The target was Protein yippee-like from Caryophyllales.

Target sequence: MANESRVYSCNNCLNPVAFSKHLLSKAFVAKSGRAAMFGETMNVTVGEKTVKKLMTGDFTVGEIYCAKCGQVLGWKYFQAHQPNQVYKEGKFILELAKLVKSA

Starting nanobody, numbered sequentially rather than by an antibody scheme: QVQLVESGGGLVQAGGSLRLACIASGRTSSVDLMAWFRQAPGKEREFVAAIFWSSGSAYYGESVKGRFTISRDNAKNTVYLQMNRLKPEDTAVYFCAARLEAPFYSLSPGDVDFWGQGTQVTVSS

The predicted pose of the binder on its target:
Amino acid sequence: MANESRVYSCNNCLNPVAFSKHLLSKAFVAKSGRAAMFGETMNVTVGEKTVKKLMTGDFTVGEIYCAKCGQVLGWKYFQAHQPNQVYKEGKFILELAKLVKSA
Amino acid sequence: QVQLVESGGGLVQAGGSLRLACIASGRTSSVDLMAWFRQAPGKEREFVAAIFWSSGSAYYGESVKGRFTISRDNAKNTVYLQMNRLKPEDTAVYFCAARLEAPFYSLSPGDVDFWGQGTQVTVSS
Repeated sequence: MANESRVYSCNNCLNPVAFSKHLLSKAFVAKSGRAAMFGETMNVTVGEKTVKKLMTGDFTVGEIYCAKCGQVLGWKYFQAHQPNQVYKEGKFILELAKLVKSA
Repeated sequence: QVQLVESGGGLVQAGGSLRLACIASGRTSSVDLMAWFRQAPGKEREFVAAIFWSSGSAYYGESVKGRFTISRDNAKNTVYLQMNRLKPEDTAVYFCAARLEAPFYSLSPGDVDFWGQGTQVTVSS
């Protein structure tokens, strides 16, 4: 039997950026709508690291860009400075409103 | 710093309605997301609803979708939770929450920047 995995693609240029099998959590929101955490992505570039200071702790993050068209798709977490937030390190948050999903 | 003050809680019969309010004060210019959470006795805080400060886009927990409405009055720095068709299961302390500007917000209480003191809602059968 075939094991099907759906693909999320940039909604601007249809560049594939993530497989549904790498989806870890949909329990996120962004200004554009719902967002999701992925363990892996593809065909993206990540921008300059910045430190964000939140009451829950500091994070080092970088913006995710579609490698084809440059649309900002989300953030990558590089470092969480509090132990209870370390699960986010190395993970990608993508804005679902900026993606289309294949069947 | 941001201070959050809730009001509007109380005792209500099942099927009734309540409207909660949360007034934000202090350094509110960096607040981006306002939310309501609730905590029933013996349970962890759970997400109820959230609204973006600038766009007014709103998001709801599954157990309240269709019954509760979150809204905002920009001029008053106030967020409301209209609770309709209340059930005994809605009995909880309701907390206002605020999130500072970030690209993404987990719906976990562990990611909240500021909490209010809470207001009790009790729904009797």

All structures and binding changes described here were predicted by a computational model, and none was observed experimentally.

The first design changed the binder's Phe104 to Tyr and Asp111 to Glu, both in CDR3. Phe104 had sat among target Ala30, Ala35, Gly74, Trp75, Ile93 and Glu95, while Asp111 had hydrogen-bonded to target Gln85 and formed a salt bridge with Lys88. Predicted affinity increased, and this became the current lead. Tyr104 kept all those neighbors except Ala35 and added a hydrogen bond to Glu95. Glu111 kept the salt bridge, touched target Thr56 and bonded to Tyr87 instead of Gln85. The added hydroxyl, the longer acid or both could have helped.

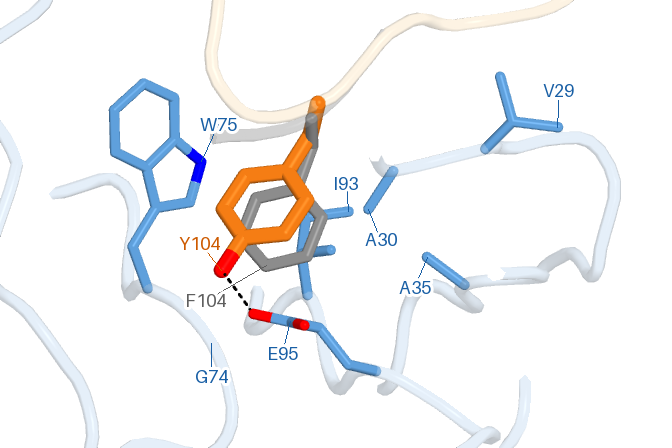
Phe104 to Tyr near target Ala30, Trp75, Ile93 and Glu95, with the old side chain gray, the new one orange and target residues blue. Here and below, any dashes link polar atoms that lie close in one sampled model; some don't hold up in repeat predictions, and the text doesn't count them.

In CDR1, Asp32 to Trp replaced the acid that paired with target Lys31. The predicted effect was strongly negative. The model could not place the binder reliably, plausibly because a bulky, neutral ring could neither supply the charge nor fit the space.

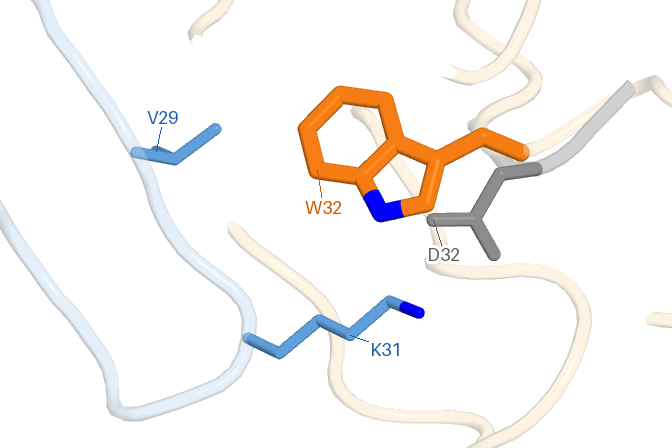
Asp32 to Trp, superimposed on the earlier pose, with target Val29 and Lys31.

Pro103 to Met altered a CDR3 residue that rested against target Trp75. The substitution was predicted to be beneficial and was carried forward. Met103 lay against the same ring. Binder Glu111 gained a hydrogen bond to target Gln85, while binder Glu101 lost a salt bridge to target Lys31 and binder Asp113 lost contact with target Met55. A flexible hydrophobic chain may have fitted Trp75 better or let the loop settle differently.

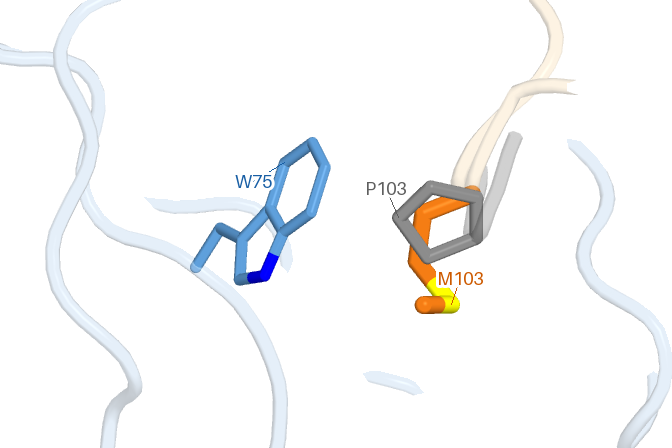
Pro103 to Met beside target Trp75.

At the base of CDR3, Arg99 to Tyr replaced a residue that only grazed target Thr56. This design came out ahead in the prediction and became the current lead. Tyr99 made no consistent contact with the target, so the contacts did not explain the gain; an effect on loop shape was one possibility.

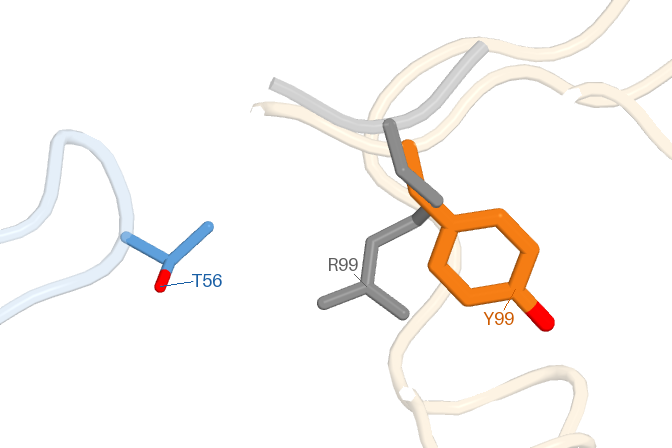
Arg99 to Tyr with target Thr56.

The next design combined Tyr59 to Lys in CDR2 with Ser106 to Asn in CDR3. Tyr59 had lain across target Val29, Gly33 and Arg34, and Ser106 against target Phe28. Predicted affinity decreased sharply. Lys59 touched only Gly33, while Asn106 kept Phe28 and hydrogen-bonded to target Tyr87. Some contacts formed elsewhere, but binder Phe52 lost Val29. A positive charge near Arg34 may have been unfavorable, although neither substitution was tested alone.

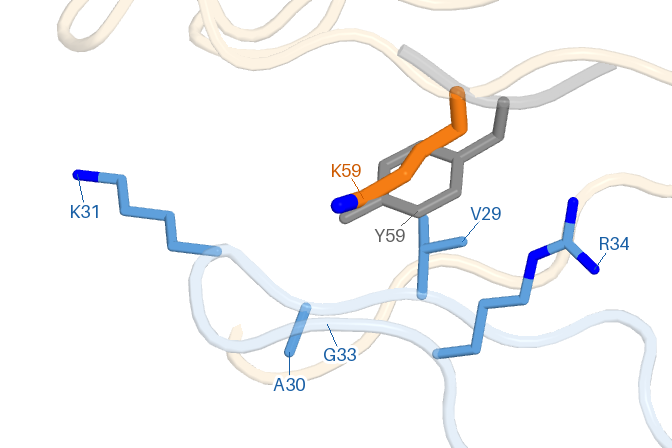
Tyr59 to Lys near target Val29, Gly33 and Arg34.

Met103 to Leu was paired with Glu111 to Asp. The binder's methionine had contacted target Trp75, and its glutamate had engaged target Gln85, Tyr87 and Lys88. The pair was predicted to be strongly deleterious. Leu103 still met Trp75, and Asp111 kept the hydrogen bonds and salt bridge but no longer packed against Tyr87. The shorter acid or the branched leucine may have fitted less closely, though so small a change in contacts hardly accounted for the drop.

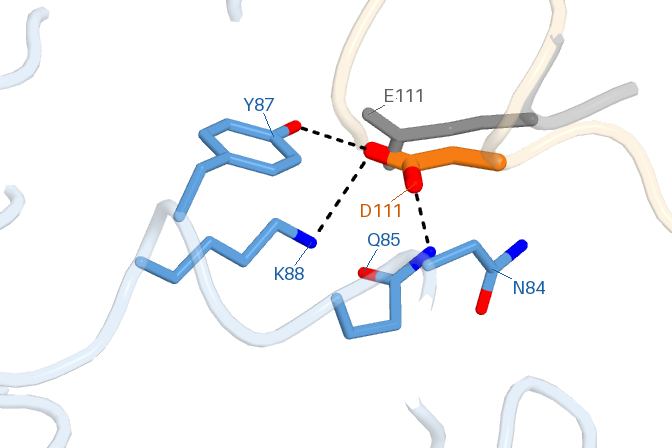
Glu111 to Asp with target Gln85, Tyr87 and Lys88.

The binder's Asp32 to Trp was then tried on the current lead, where Asp32 still formed its salt bridge with target Lys31. It came out far behind in the prediction. Again no dependable binding geometry emerged, suggesting that the intervening CDR3 changes had not made this position tolerant of a large neutral ring.

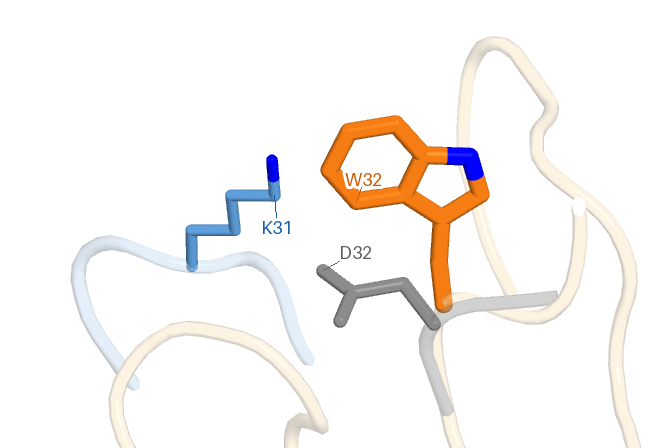
Asp32 to Trp, superimposed on the earlier pose, beside target Lys31.

Another design made the binder substitutions Tyr59 to Leu and Leu107 to Phe. Tyr59 had touched target Val29, Gly33 and Arg34; Leu107 had touched target Ala27 and Val29 and shared a backbone hydrogen bond with Ala27. By the model, the result was much less likely to bind. Its placement was too uncertain to read contacts from. A larger ring at 107 might have disturbed the backbone pairing, but this design could not separate the two effects.

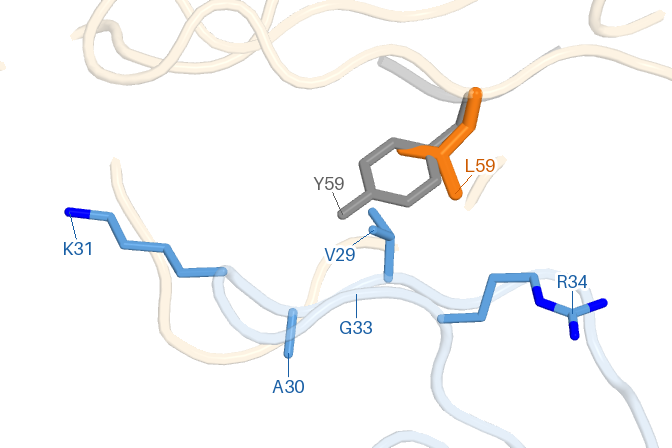
Tyr59 to Leu near target Val29, Gly33 and Arg34.

Within CDR3, Leu100 to Tyr accompanied Tyr105 to Arg. Leu100 had contacted target Met55 and Thr56, while Tyr105 had lain against target Val29 and bonded to it backbone to backbone. Predicted affinity decreased greatly, and the model found no convincing complex. Extra bulk at 100 or a charge beside the nonpolar valine could have been responsible.

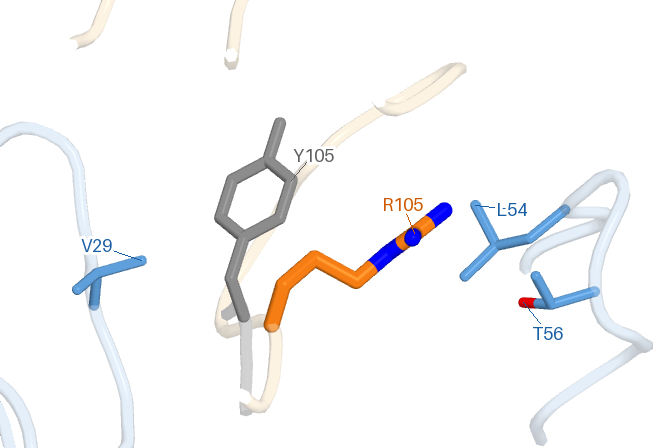
Tyr105 to Arg with target Val29, Leu54 and Thr56.

Glu101 to Asp and Tyr104 to Phe followed in the same loop. Glu101 had only brushed target Leu54, whereas Tyr104 had occupied the target's pocket around Ala30, Trp75 and Ile93 and bonded to Glu95. The predicted effect was large and negative. Asp101 remained marginal to the interface. Phe104 stayed in the pocket and gained target Ala35 but lost Glu95 entirely, and new contacts from binder Tyr59 and Met103 did not compensate. As in the first design, this hinted that the hydroxyl mattered, without isolating it.

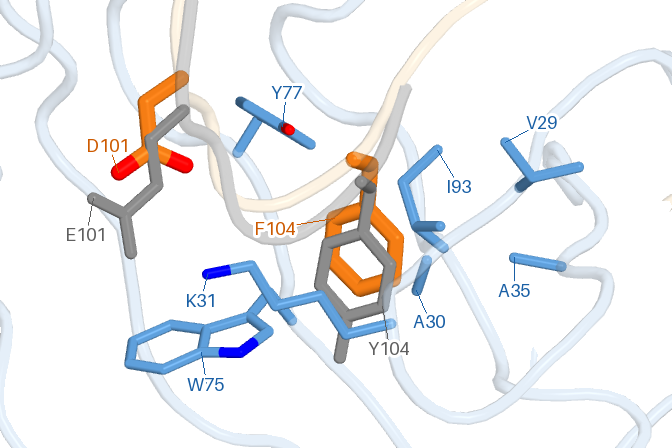
Tyr104 to Phe and Glu101 to Asp, with target Ala30, Lys31, Ala35, Trp75 and Ile93.

Met103 to Pro restored the binder's original residue at the contact with target Trp75. The reversal was predicted to be highly deleterious. Pro103 touched Trp75 and target Lys52, but the binder shifted, and its Phe52, Tyr59 and Leu100 lost target Val29, Arg34 and Met55, respectively. Proline's rigid backbone probably influenced how the whole interface was seated.

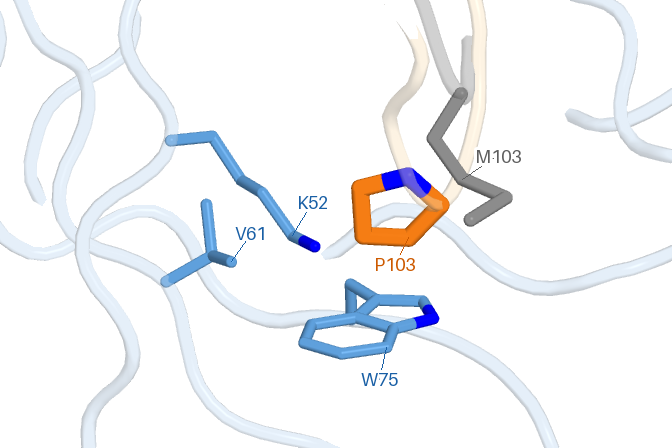
Met103 to Pro near target Lys52, Val61 and Trp75.

Ala102 to Ser changed a CDR3 residue with no lasting contact to the target. It was predicted to be roughly neutral, and the current lead kept alanine. Ser102 merely skimmed target Leu54 and Thr56, so its hydroxyl apparently had little to gain or disturb.

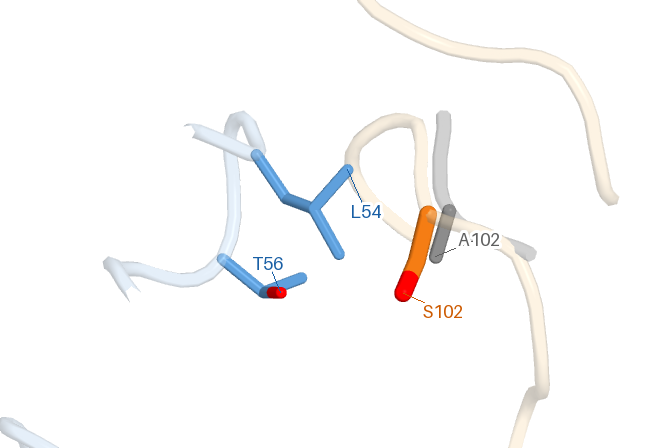
Ala102 to Ser with target Leu54 and Thr56.

Tyr104 to Trp enlarged the binder ring that contacted target Ala30, Trp75 and Ile93 and hydrogen-bonded to Glu95. In the prediction, this design came out far behind. Trp104 reached target Phe28 and Tyr77, hydrogen-bonding to the latter, but gave up Glu95. Broader aromatic contact seemed a poor substitute for tyrosine's fit and its bond to the acid.

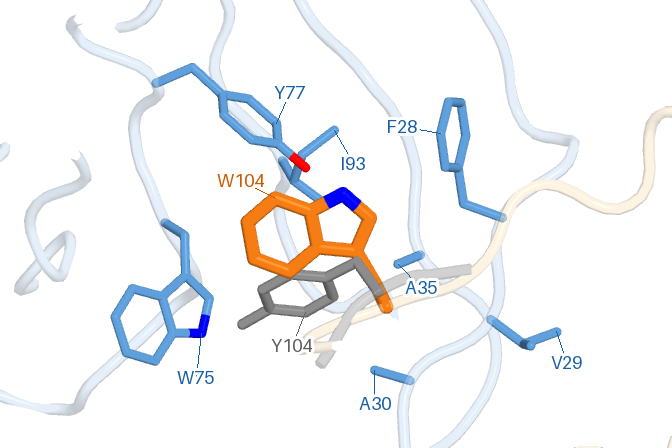
Tyr104 to Trp among target Phe28, Ala30, Trp75, Tyr77 and Ile93.

Tyr104 to Lys put a flexible, positive side chain in place of the same ring, next to target Trp75, Ile93 and Glu95. Predicted affinity decreased steeply, and the binder had no well-defined position. Although lysine could in principle pair with Glu95, it probably could not fill the largely nonpolar pocket, where burying a charge would be costly.

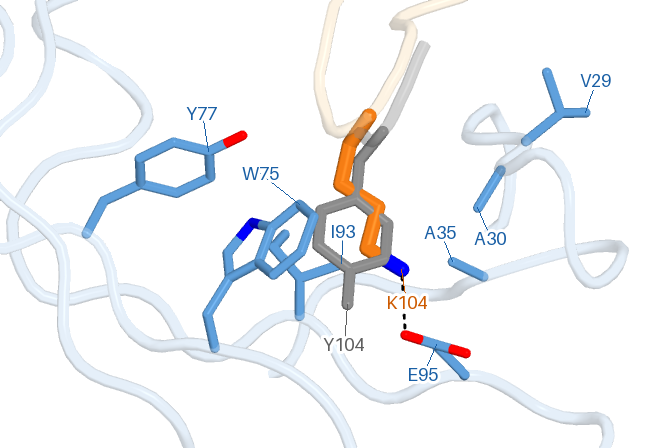
Tyr104 to Lys among target Ala30, Trp75, Ile93 and Glu95.

Tyr105 to Ile changed the binder residue that held target Val29 through both packing and a backbone hydrogen bond. The model rated this design far less likely to bind. Ile105 preserved the backbone bond but lost the packing, which suggested that the ring's reach and flat surface mattered more than hydrophobicity alone.

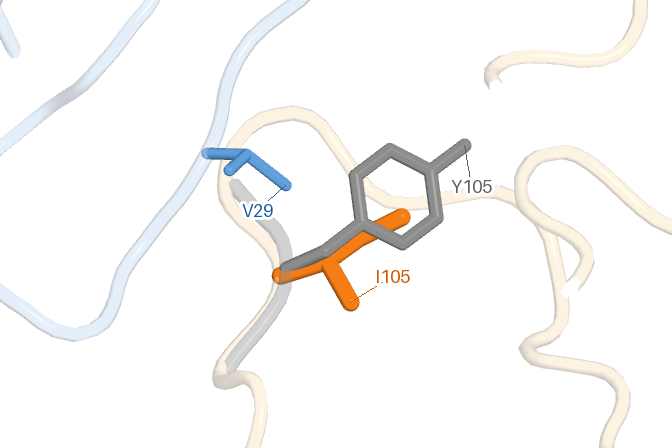
Tyr105 to Ile beside target Val29.

Tyr59 to Leu returned, this time with Ser108 to Arg in CDR3. Binder Tyr59 had contacted target Val29, Gly33 and Arg34, while Ser108 had no regular partner on the target. The predicted effect was positive, and both substitutions entered the current lead. Leu59 kept Gly33 and Arg34, and Arg108 lay against target Tyr87 and hydrogen-bonded to it. Arginine's long reach was a plausible source of the gain, though its share was not isolated. The tolerance for Leu59 also cast suspicion on Phe107 in the earlier pairing.

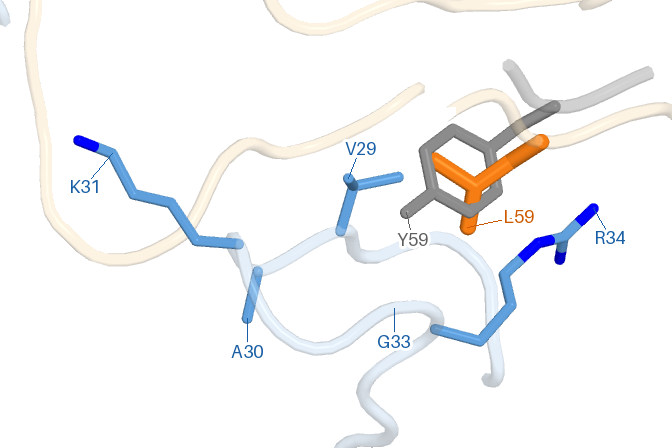
Tyr59 to Leu with target Val29, Gly33 and Arg34.

Asp32 to Trp was next combined with Leu59 to Tyr, changing the binder residues that paired with target Lys31 and touched target Gly33 and Arg34, respectively. The combination was predicted to be severely deleterious, and no reliable complex was modelled. Trp32 was the likelier cause, since it had twice done the same alone, whereas Tyr59 had been present in earlier leads.

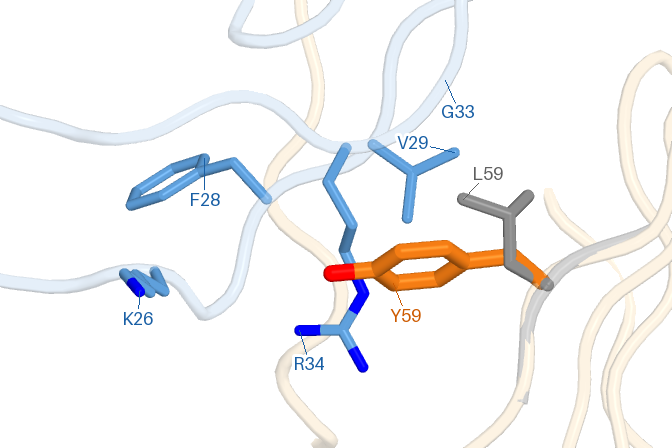
Leu59 to Tyr, superimposed on the earlier pose, near target Val29, Gly33 and Arg34.

Tyr105 to Lys and Ser106 to Ala altered adjacent CDR3 residues that rested on target Val29 and Phe28, respectively. Predicted affinity decreased by a wide margin. Ala106 kept Phe28, but Lys105 lost both the packing and the backbone bond with Val29 and bonded to target Thr56 instead. Binder Tyr104 exchanged target Ala30, Gly74 and Ile93 for Lys52 and Leu54. Taken with the other replacements at 105, this suggested that its tyrosine helped seat the loop.

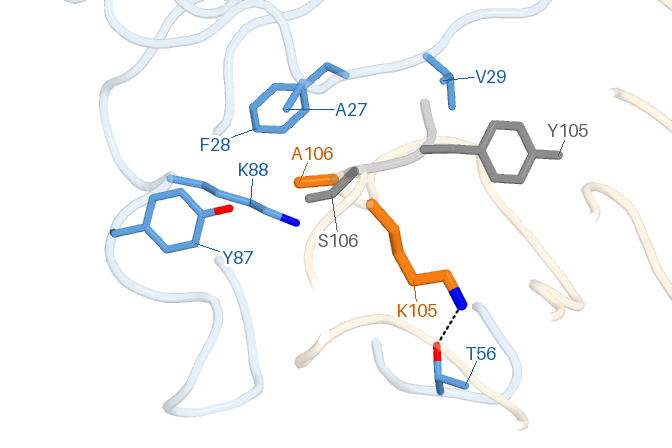
Tyr105 to Lys and Ser106 to Ala, with target Phe28, Val29, Thr56 and Tyr87.

The best design overall carried Tyr59 to Leu, Arg99 to Tyr, Pro103 to Met, Phe104 to Tyr, Ser108 to Arg and Asp111 to Glu. It came out far ahead of the starting nanobody in the prediction, with a confidently modelled interface.

Final sequence: QVQLVESGGGLVQAGGSLRLACIASGRTSSVDLMAWFRQAPGKEREFVAAIFWSSGSALYGESVKGRFTISRDNAKNTVYLQMNRLKPEDTAVYFCAAYLEAMYYSLRPGEVDFWGQGTQVTVSS

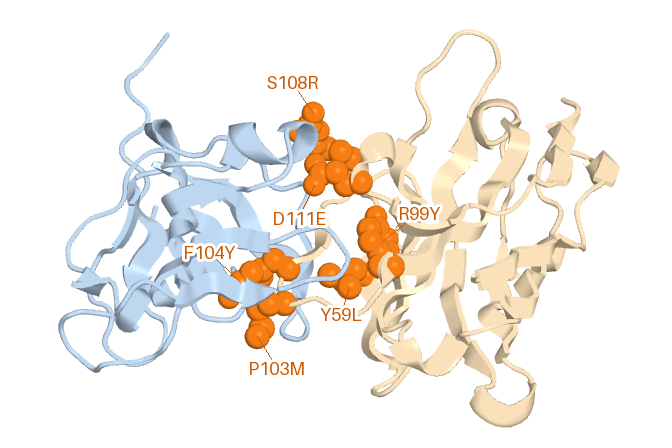
The final complex, with the target pale blue, the binder pale orange and side chains that differ from the start as orange spheres.

The predictions favored a binder whose CDR3 paired its backbone, at 105 and 107, with target Val29 and Ala27. Tyrosine was preferred at 104, where it filled the pocket by target Trp75 and Ile93 and bonded to Glu95, and at 105, where it covered Val29. Flexible methionine at 103 suited Trp75, and every lead retained leucines at 100 and 107 and a small serine at 106. Long polar side chains, Arg108 and Glu111, served the target's Gln85, Tyr87 and Lys88 patch, although each arrived with another substitution. Tyr99 was favored without a direct contact. Outside CDR3, the binder offered an acid, Asp32, to target Lys31, an aromatic Phe52 to Val29 through Lys31, and an uncharged leucine or tyrosine at 59 to Gly33 and Arg34.

The predictions most clearly disfavored tryptophan at binder position 32, proline at 103, tryptophan or lysine at 104 and isoleucine at 105. On the weaker evidence of paired substitutions, they also argued against positive charges at 59 and 105, larger rings at 100 and 107, and removing the hydroxyl at 104.